Substitutions in a nanobody against an actinomycete methyltransferase

The surface this nanobody covers, on a methyltransferase family protein from Actinomycetes, combines a helical stretch near the N-terminus with a glycine-rich loop and neighbouring strands and loops. It offers aromatic rings, acidic side chains and backbone groups available for hydrogen bonding. All structures and binding effects described here are computed, and none has been measured.

Target sequence: MSTPQTVQHYTARADEYAHHLGSLEATHPADRELIGRWASGVGGRIIDLGCGPGHWAAFLHQQGASVRGIDPVERFIDIAQRAHPEVEYDVGSVMELADGAANGIMAWYSLIHLEPTEMEPALRRCRSALVPGGSLLIGFFDGPAVEAFDHAVTTAHFWPVHELSALLETVGFSILETVQRHDEGSRPHAAIIAALP

Starting nanobody: QVQLQESGGGLVQAGGSLRLSCAASGRIPDNYFVGWFRQAPGTEREFVAAILWSNGKTYYADSVKGRFTISIDKAKNTVYLQMNSLKPEDTAVYYCAAVDGSRSYPFPDYWGQGTQVTVSS

Backbone model:
Amino acid sequence: MSTPQTVQHYTARADEYAHHLGSLEATHPADRELIGRWASGVGGRIIDLGCGPGHWAAFLHQQGASVRGIDPVERFIDIAQRAHPEVEYDVGSVMELADGAANGIMAWYSLIHLEPTEMEPALRRCRSALVPGGSLLIGFFDGPAVEAFDHAVTTAHFWPVHELSALLETVGFSILETVQRHDEGSRPHAAIIAALP
Amino acid sequence: QVQLQESGGGLVQAGGSLRLSCAASGRIPDNYFVGWFRQAPGTEREFVAAILWSNGKTYYADSVKGRFTISIDKAKNTVYLQMNSLKPEDTAVYYCAAVDGSRSYPFPDYWGQGTQVTVSS
Repeated sequence: MSTPQTVQHYTARADEYAHHLGSLEATHPADRELIGRWASGVGGRIIDLGCGPGHWAAFLHQQGASVRGIDPVERFIDIAQRAHPEVEYDVGSVMELADGAANGIMAWYSLIHLEPTEMEPALRRCRSALVPGGSLLIGFFDGPAVEAFDHAVTTAHFWPVHELSALLETVGFSILETVQRHDEGSRPHAAIIAALP
Repeated sequence: QVQLQESGGGLVQAGGSLRLSCAASGRIPDNYFVGWFRQAPGTEREFVAAILWSNGKTYYADSVKGRFTISIDKAKNTVYLQMNSLKPEDTAVYYCAAVDGSRSYPFPDYWGQGTQVTVSS
């Protein structure tokens, strides 16, 4: 999920990027394993928060999950609906999530453009949107410090797994699993599975 | 970390051809696209073409389909863009980019420095 400026940047480029490159064929098999396994354990409604052109929500749907994709970029939602008519997609942002809306939320690289001070409010919104026992899966750029960098679209941030985990615990989540992967030639990757009591 | 270096840009007359090269330093992961984007003055960078490193599947913007061909030489760790039937509208700085296909937003993680292509009428 993104600031108004970030939404403008993605909107300006959505037709070229999302139309051509949103494909499960190009996804990392470790990411498919993690996301699929997490979803199989959720047991209810999943929101793919920041779904982009919709390929991860479609993957979850294919696995049998009850999933809805949301994204603040209207053009991504249009693309997702055309590409995956069997899956529900809606325009929306993290701050617009309703209380108790989901058993699971996946934020796969969709919170990377938040300023560090905006992360805690966003995570608290996710907490409120999850039912008791609900689970959150976050994918993000790993790094040794919370640090801004020039991403192709707009500024993004690295997060150390331990710092984002500590922030999640402050919000009220328990950390169930962390993943770090730095394949040669890639940017450092991390993911966290967290849950509410 | 992958570094990308473009070459092959230049001045060409409309109807002509150019071949761009993008040499990568370091390993390109199987789940990455390598592709070409372009930017004319006063515009945003726009997608041109991409190829999936693992299996060679290609993707093209509508504006270049049928005129441009992207290809891989894995032994040289290089991606090529063959540009035929060039038009003045193709004038731009062409950037090589590497895109992690696993993201919800498959936008580039890395860019090259760019190479100028100028198509005269």

Residues are numbered sequentially along each chain, without an antibody numbering scheme. Substitutions are always in the nanobody, and each variant is compared with the running best, initially the starting design.

1. F107I changes a residue in CDR3, the third binding loop, whose ring lies against the target's Tyr10, Arg13, Tyr17, Phe76 and Val153. For binding, should we keep it or toss it? Either would do: predicted binding is about the same, and Phe107 stays. Isoleucine gives up Arg13 and Phe76 but reaches His151, suggesting that this largely nonpolar patch does not require a ring.

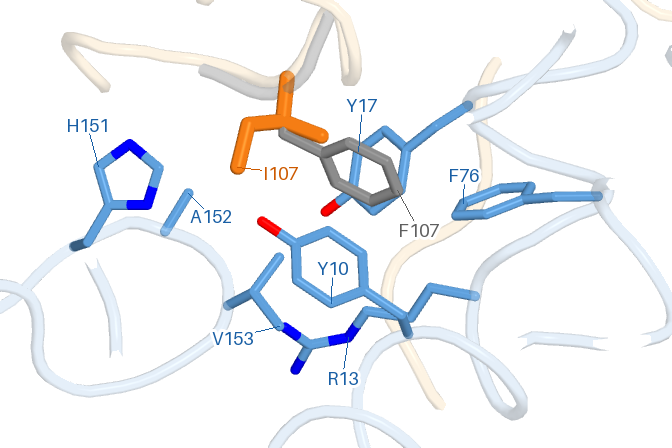
F107I near the target's Tyr10, Tyr17 and Val153, with the old side chain gray, the new one orange and target residues blue. Each close-up shows one of several predicted models, with close polar atoms joined by dashes; only those that persist from model to model count as bonds in the text.

2. S104V replaces a CDR3 serine that hydrogen-bonds to the backbone of the target's Trp108. Does this variant hold onto the target as well as before? No, its predicted hold is far weaker. Valine touches the target's Cys51 and Tyr109 but has no hydroxyl for that bond, and the binder's Arg103 loses its backbone bond to the target's His55. The site seems to suit a small polar side chain.

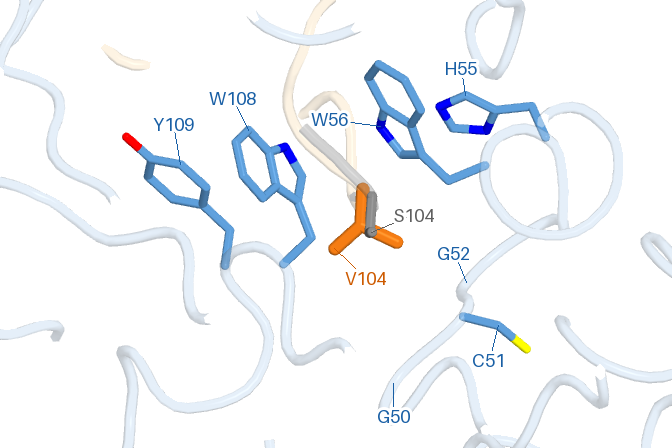
S104V with the target's Cys51, Trp108 and Tyr109.

3. S102G alters a CDR3 serine that touches the target's Thr27, hydrogen-bonds to Asp31 and the His28 backbone, and uses its own backbone to bond with Trp56 and Trp108. True or false: this substitution strengthens binding? False; predicted binding gets weaker. Glycine retains the backbone bonds and adds one to Ala26, which apparently cannot make up for the hydroxyl's lost links to His28 and Asp31.

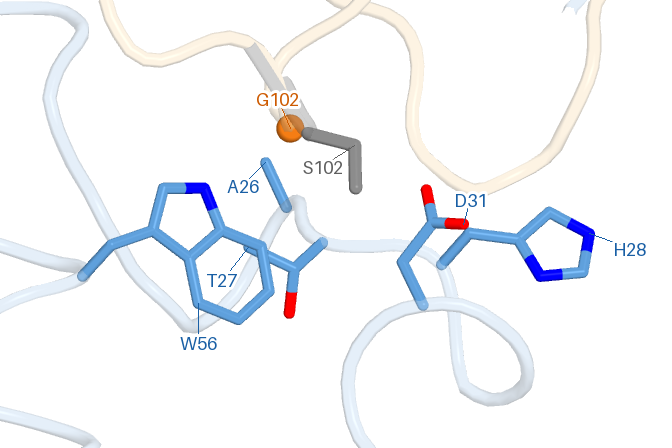
S102G beside the target's Ala26, His28 and Asp31.

4. P29Y and F107N come together. In CDR1, Pro29 rests on the target's Gly185 and Ser186, while Phe107 occupies the patch around Tyr10 and Tyr17. Frankly, is this pair bad news for binding? No, the prediction is roughly neutral, and the starting design remains the running best. Tyr29 shifts to the target's Asp183 and Glu184, bonding with the latter's backbone, while Asn107 bonds to Tyr10 and touches His151. New polar links may offset lost packing, though either substitution could be masking the other.

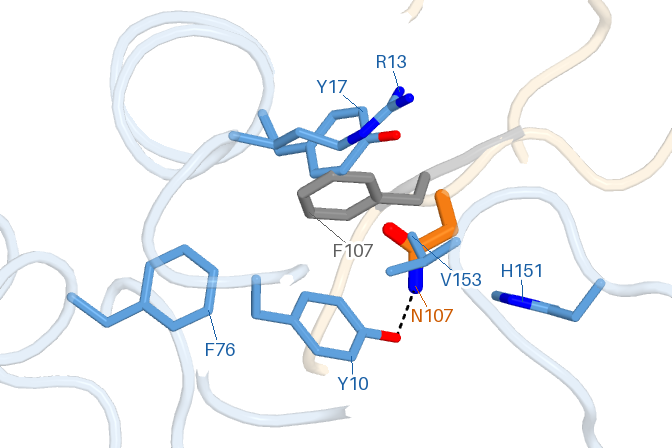
F107N with the target's Tyr10, Tyr17 and His151.

5. F107L puts leucine in place of the CDR3 ring that touches the target's Tyr10, Arg13, Tyr17, Phe76 and Val153. It is a basic question, but what does this do to affinity? It raises predicted affinity, and the variant becomes the running best. Leucine fits against Tyr10, Tyr17, Ala152 and Val153, and the binder's framework Arg45 gains a backbone bond to the target's Arg13. Since isoleucine brings no such benefit, shape probably matters beyond hydrophobicity alone.

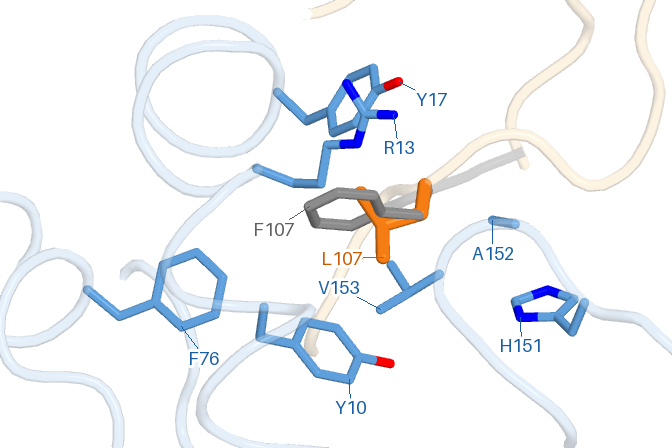
F107L among the target's Tyr10, Tyr17, Ala152 and Val153.

6. R27Y changes a CDR1 arginine lying against the target's Glu184, and L52Q changes a CDR2 leucine touching Glu25 and Ala26. Is this pair one to keep or to toss? Toss it; predicted binding worsens. Tyr27 still touches Glu184, and Gln52 bonds to the Glu25 backbone, but the binder's Asn55 loses its bond to Glu25 and Arg45 its bond to Arg13. Removing a positive charge beside a glutamate may also hurt, although neither substitution is tested alone.

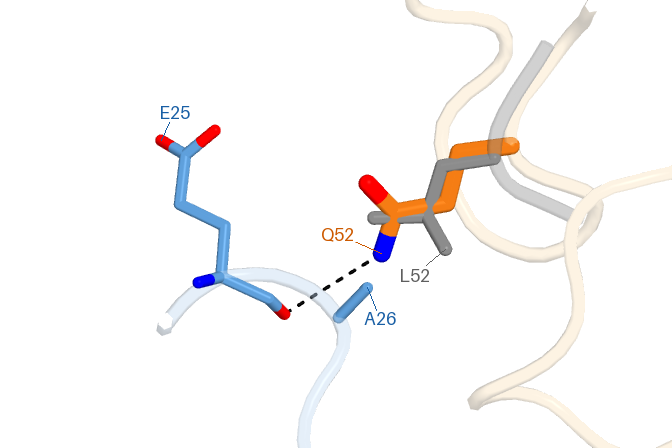
L52Q next to the target's Glu25 and Ala26.

7. S102W puts tryptophan where the CDR3 serine bonds to the target's His28 and Asp31. Does the variant grip the target as well as the running best? No, it is predicted to bind far less well. The modelling finds no reliable arrangement for the complex, so new contacts cannot be described. Plausibly, the large ring cannot fit where the hydroxyl sat.

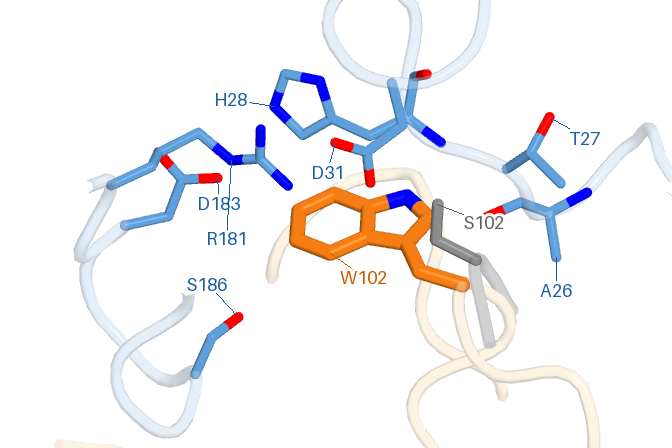
S102W with the target's Thr27, His28 and Asp31.

8. S102G and S104P replace two CDR3 serines, the first bonded to the target's His28 and Asp31, the second to the Trp108 backbone. True or false: together they strengthen binding? False; predicted binding is much weaker. Gly102 makes backbone bonds to Ala26 and Trp56, while Pro104 merely rests against Trp108, leaving neither position bonded to it. The drop exceeds that for S102G in the starting design, suggesting that proline adds a cost of its own.

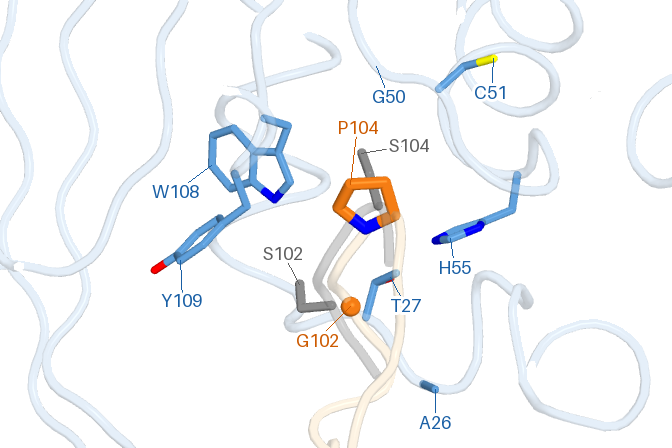
S102G and S104P near the target's Ala26, Thr27 and Trp108.

9. N55I replaces a CDR2 asparagine bonded to the target's Glu25, and P106V replaces a CDR3 proline resting on Leu21. Honestly, does this spell trouble for binding? Yes, predicted binding suffers. Ile55 finds no lasting contact, while Val106 still touches Leu21. The lost hydrogen bond or the loss of proline's constraint on the loop could be responsible.

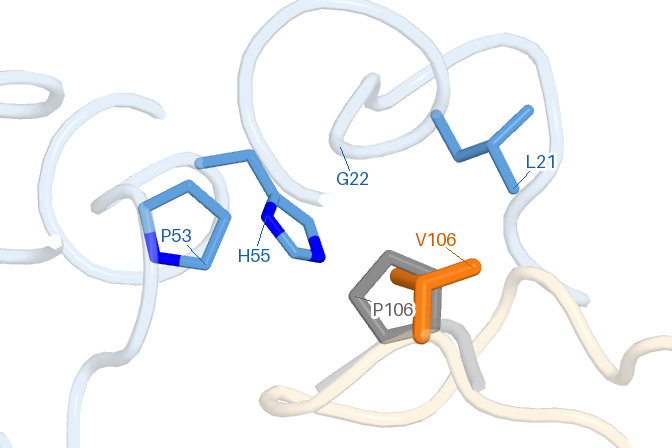
P106V beside the target's Leu21 and Gly22.

10. S102H introduces histidine at the CDR3 serine that links to the target's His28 and Asp31. Forgive the simple question, but how does affinity respond? Predicted affinity falls sharply. His102 lies against Thr27 and His28 and keeps the backbone bond to Trp108, but the bonds to His28, Asp31 and Trp56 disappear. Polarity alone seems insufficient without serine's size and geometry.

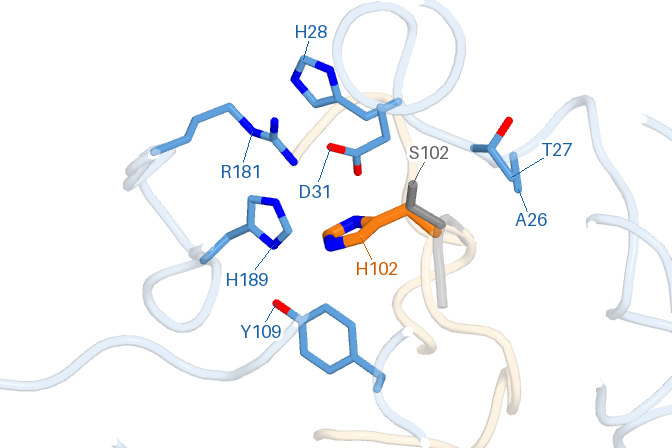
S102H with the target's Thr27, His28 and Asp31.

11. S102A and R103Y change neighbours in CDR3. Ser102 bonds to the target's His28 and Asp31, while Arg103 lies against Tyr109 and Phe141 and makes a backbone bond to His55. As far as binding goes, keep or toss? Toss; the prediction is far worse. Ala102 retains only its backbone bond to the target's Trp108, and Tyr103 preserves the packing but loses His55. The missing hydroxyl fits the other results at position 102, though tyrosine's share is unknown.

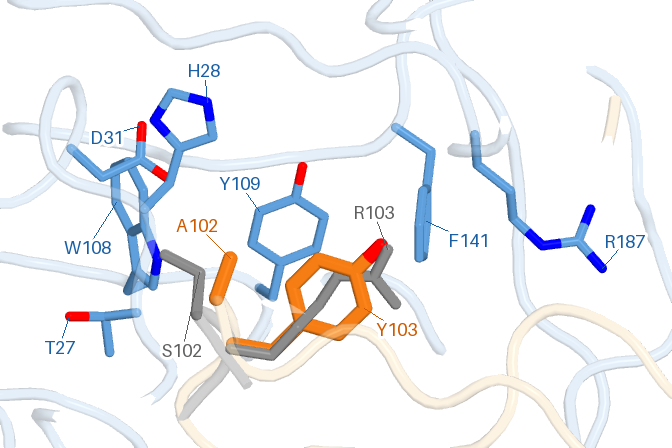
S102A and R103Y with the target's His28, Asp31, Tyr109 and Phe141.

12. Y59M changes a CDR2 tyrosine touching the target's Leu21. It comes with D109S in CDR3, where the running best's aspartate bonds to His151, lies against Arg187 and also bonds to it through the backbone. Does this variant hold on as well as before? No, its computed hold is weaker. Met59 touches His20 instead of Leu21, and Ser109 keeps only the backbone bond. Losing either the aromatic packing or the acid near Arg187 might explain the decline.

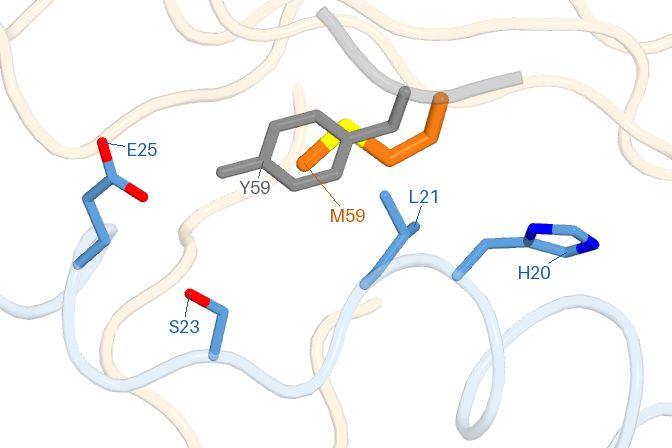
Y59M near the target's His20 and Leu21.

13. P106G and D109Y both fall in CDR3, replacing the proline on the target's Leu21 and the aspartate beside His151 and Arg187. True or false: this combination tightens binding? False; predicted binding weakens greatly. No trustworthy placement of the binder emerges, so contacts offer no explanation. Glycine may loosen the loop, or tyrosine may be a poor stand-in for the acid.

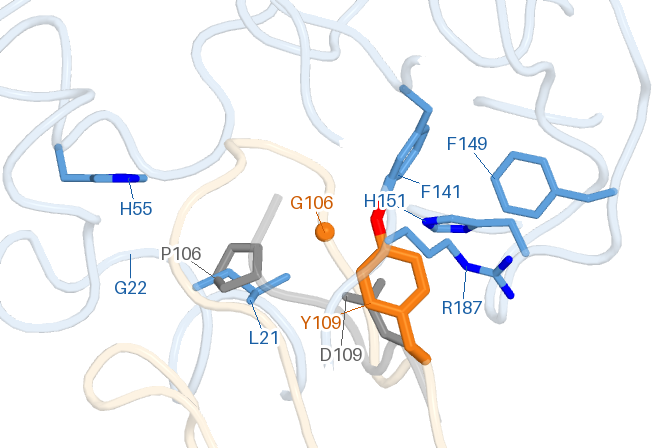
P106G and D109Y with the target's Leu21, His151 and Arg187.

14. V99I and Y110W enlarge two CDR3 residues. In the running best, Val99 only grazes the target's Leu21, and Tyr110 bonds to the Gly185 backbone. Plainly put, is this bad news for binding? No, it is good news: predicted binding rises, and both substitutions join F107L in the running best. Ile99 settles against Leu21, while Trp110 preserves the Gly185 bond and lies against Arg187. Fuller packing is the likely reason, but the credit cannot be divided.

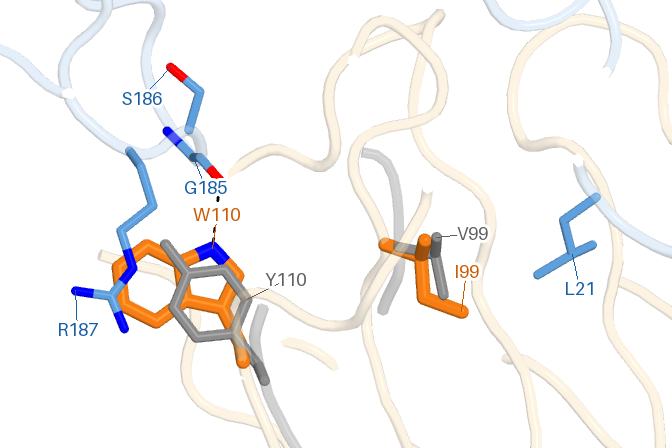
V99I and Y110W with the target's Leu21, Gly185 and Arg187.

15. I99Q swaps the CDR3 isoleucine resting on the target's Leu21 for glutamine. At the risk of asking something elementary, what happens to affinity? It is predicted to fall, so Ile99 stays. Gln99 only brushes Tyr17 and His20, and the binder's Phe33 and Tyr59 also lose touch with Leu21. A polar amide probably unsettles this hydrophobic cluster.

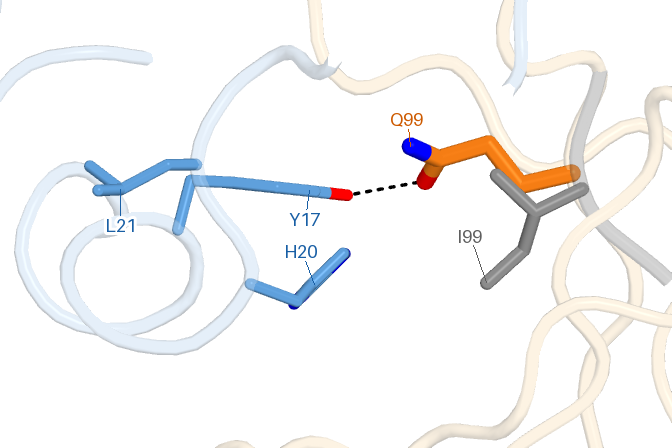
I99Q beside the target's Tyr17, His20 and Leu21.

The best design overall carries V99I, F107L and Y110W. It is predicted to bind better than the starting design, with a confidently modelled interface.

Final nanobody: QVQLQESGGGLVQAGGSLRLSCAASGRIPDNYFVGWFRQAPGTEREFVAAILWSNGKTYYADSVKGRFTISIDKAKNTVYLQMNSLKPEDTAVYYCAAIDGSRSYPLPDWWGQGTQVTVSS

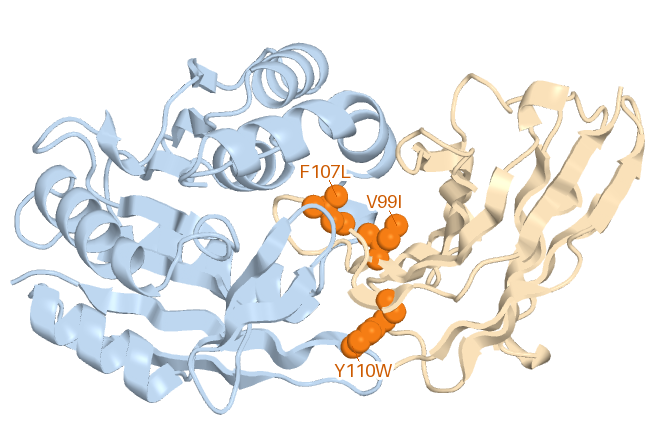
The final complex, with the target pale blue, the binder pale orange and side chains that differ from the start as orange spheres.

The predictions favor a binder whose CDR3 combines small hydrogen-bonding residues with well-fitted hydrophobic ones. They favor serine at 102, facing the target's His28 and Asp31, and at 104, facing the Trp108 backbone. Around the target's Leu21 they favor nonpolar packing, with isoleucine rather than glutamine at 99. Leucine does best of the residues tried at 107, against Tyr10, Tyr17, Ala152 and Val153. Tryptophan at 110 appears to suit Gly185 and Arg187, though it is tested only alongside Ile99.

The models also support retaining the binder's Arg103, Pro106 and Asp109, and its CDR2 contacts around the target's Leu21 and Glu25, although that evidence comes from paired substitutions. The binder's Tyr105, bonded to the target's Asp71 amid aromatic residues, makes extensive contact but is never varied. What the predictions most clearly disfavor is removing either serine's hydroxyl or putting a bulky side chain at 102.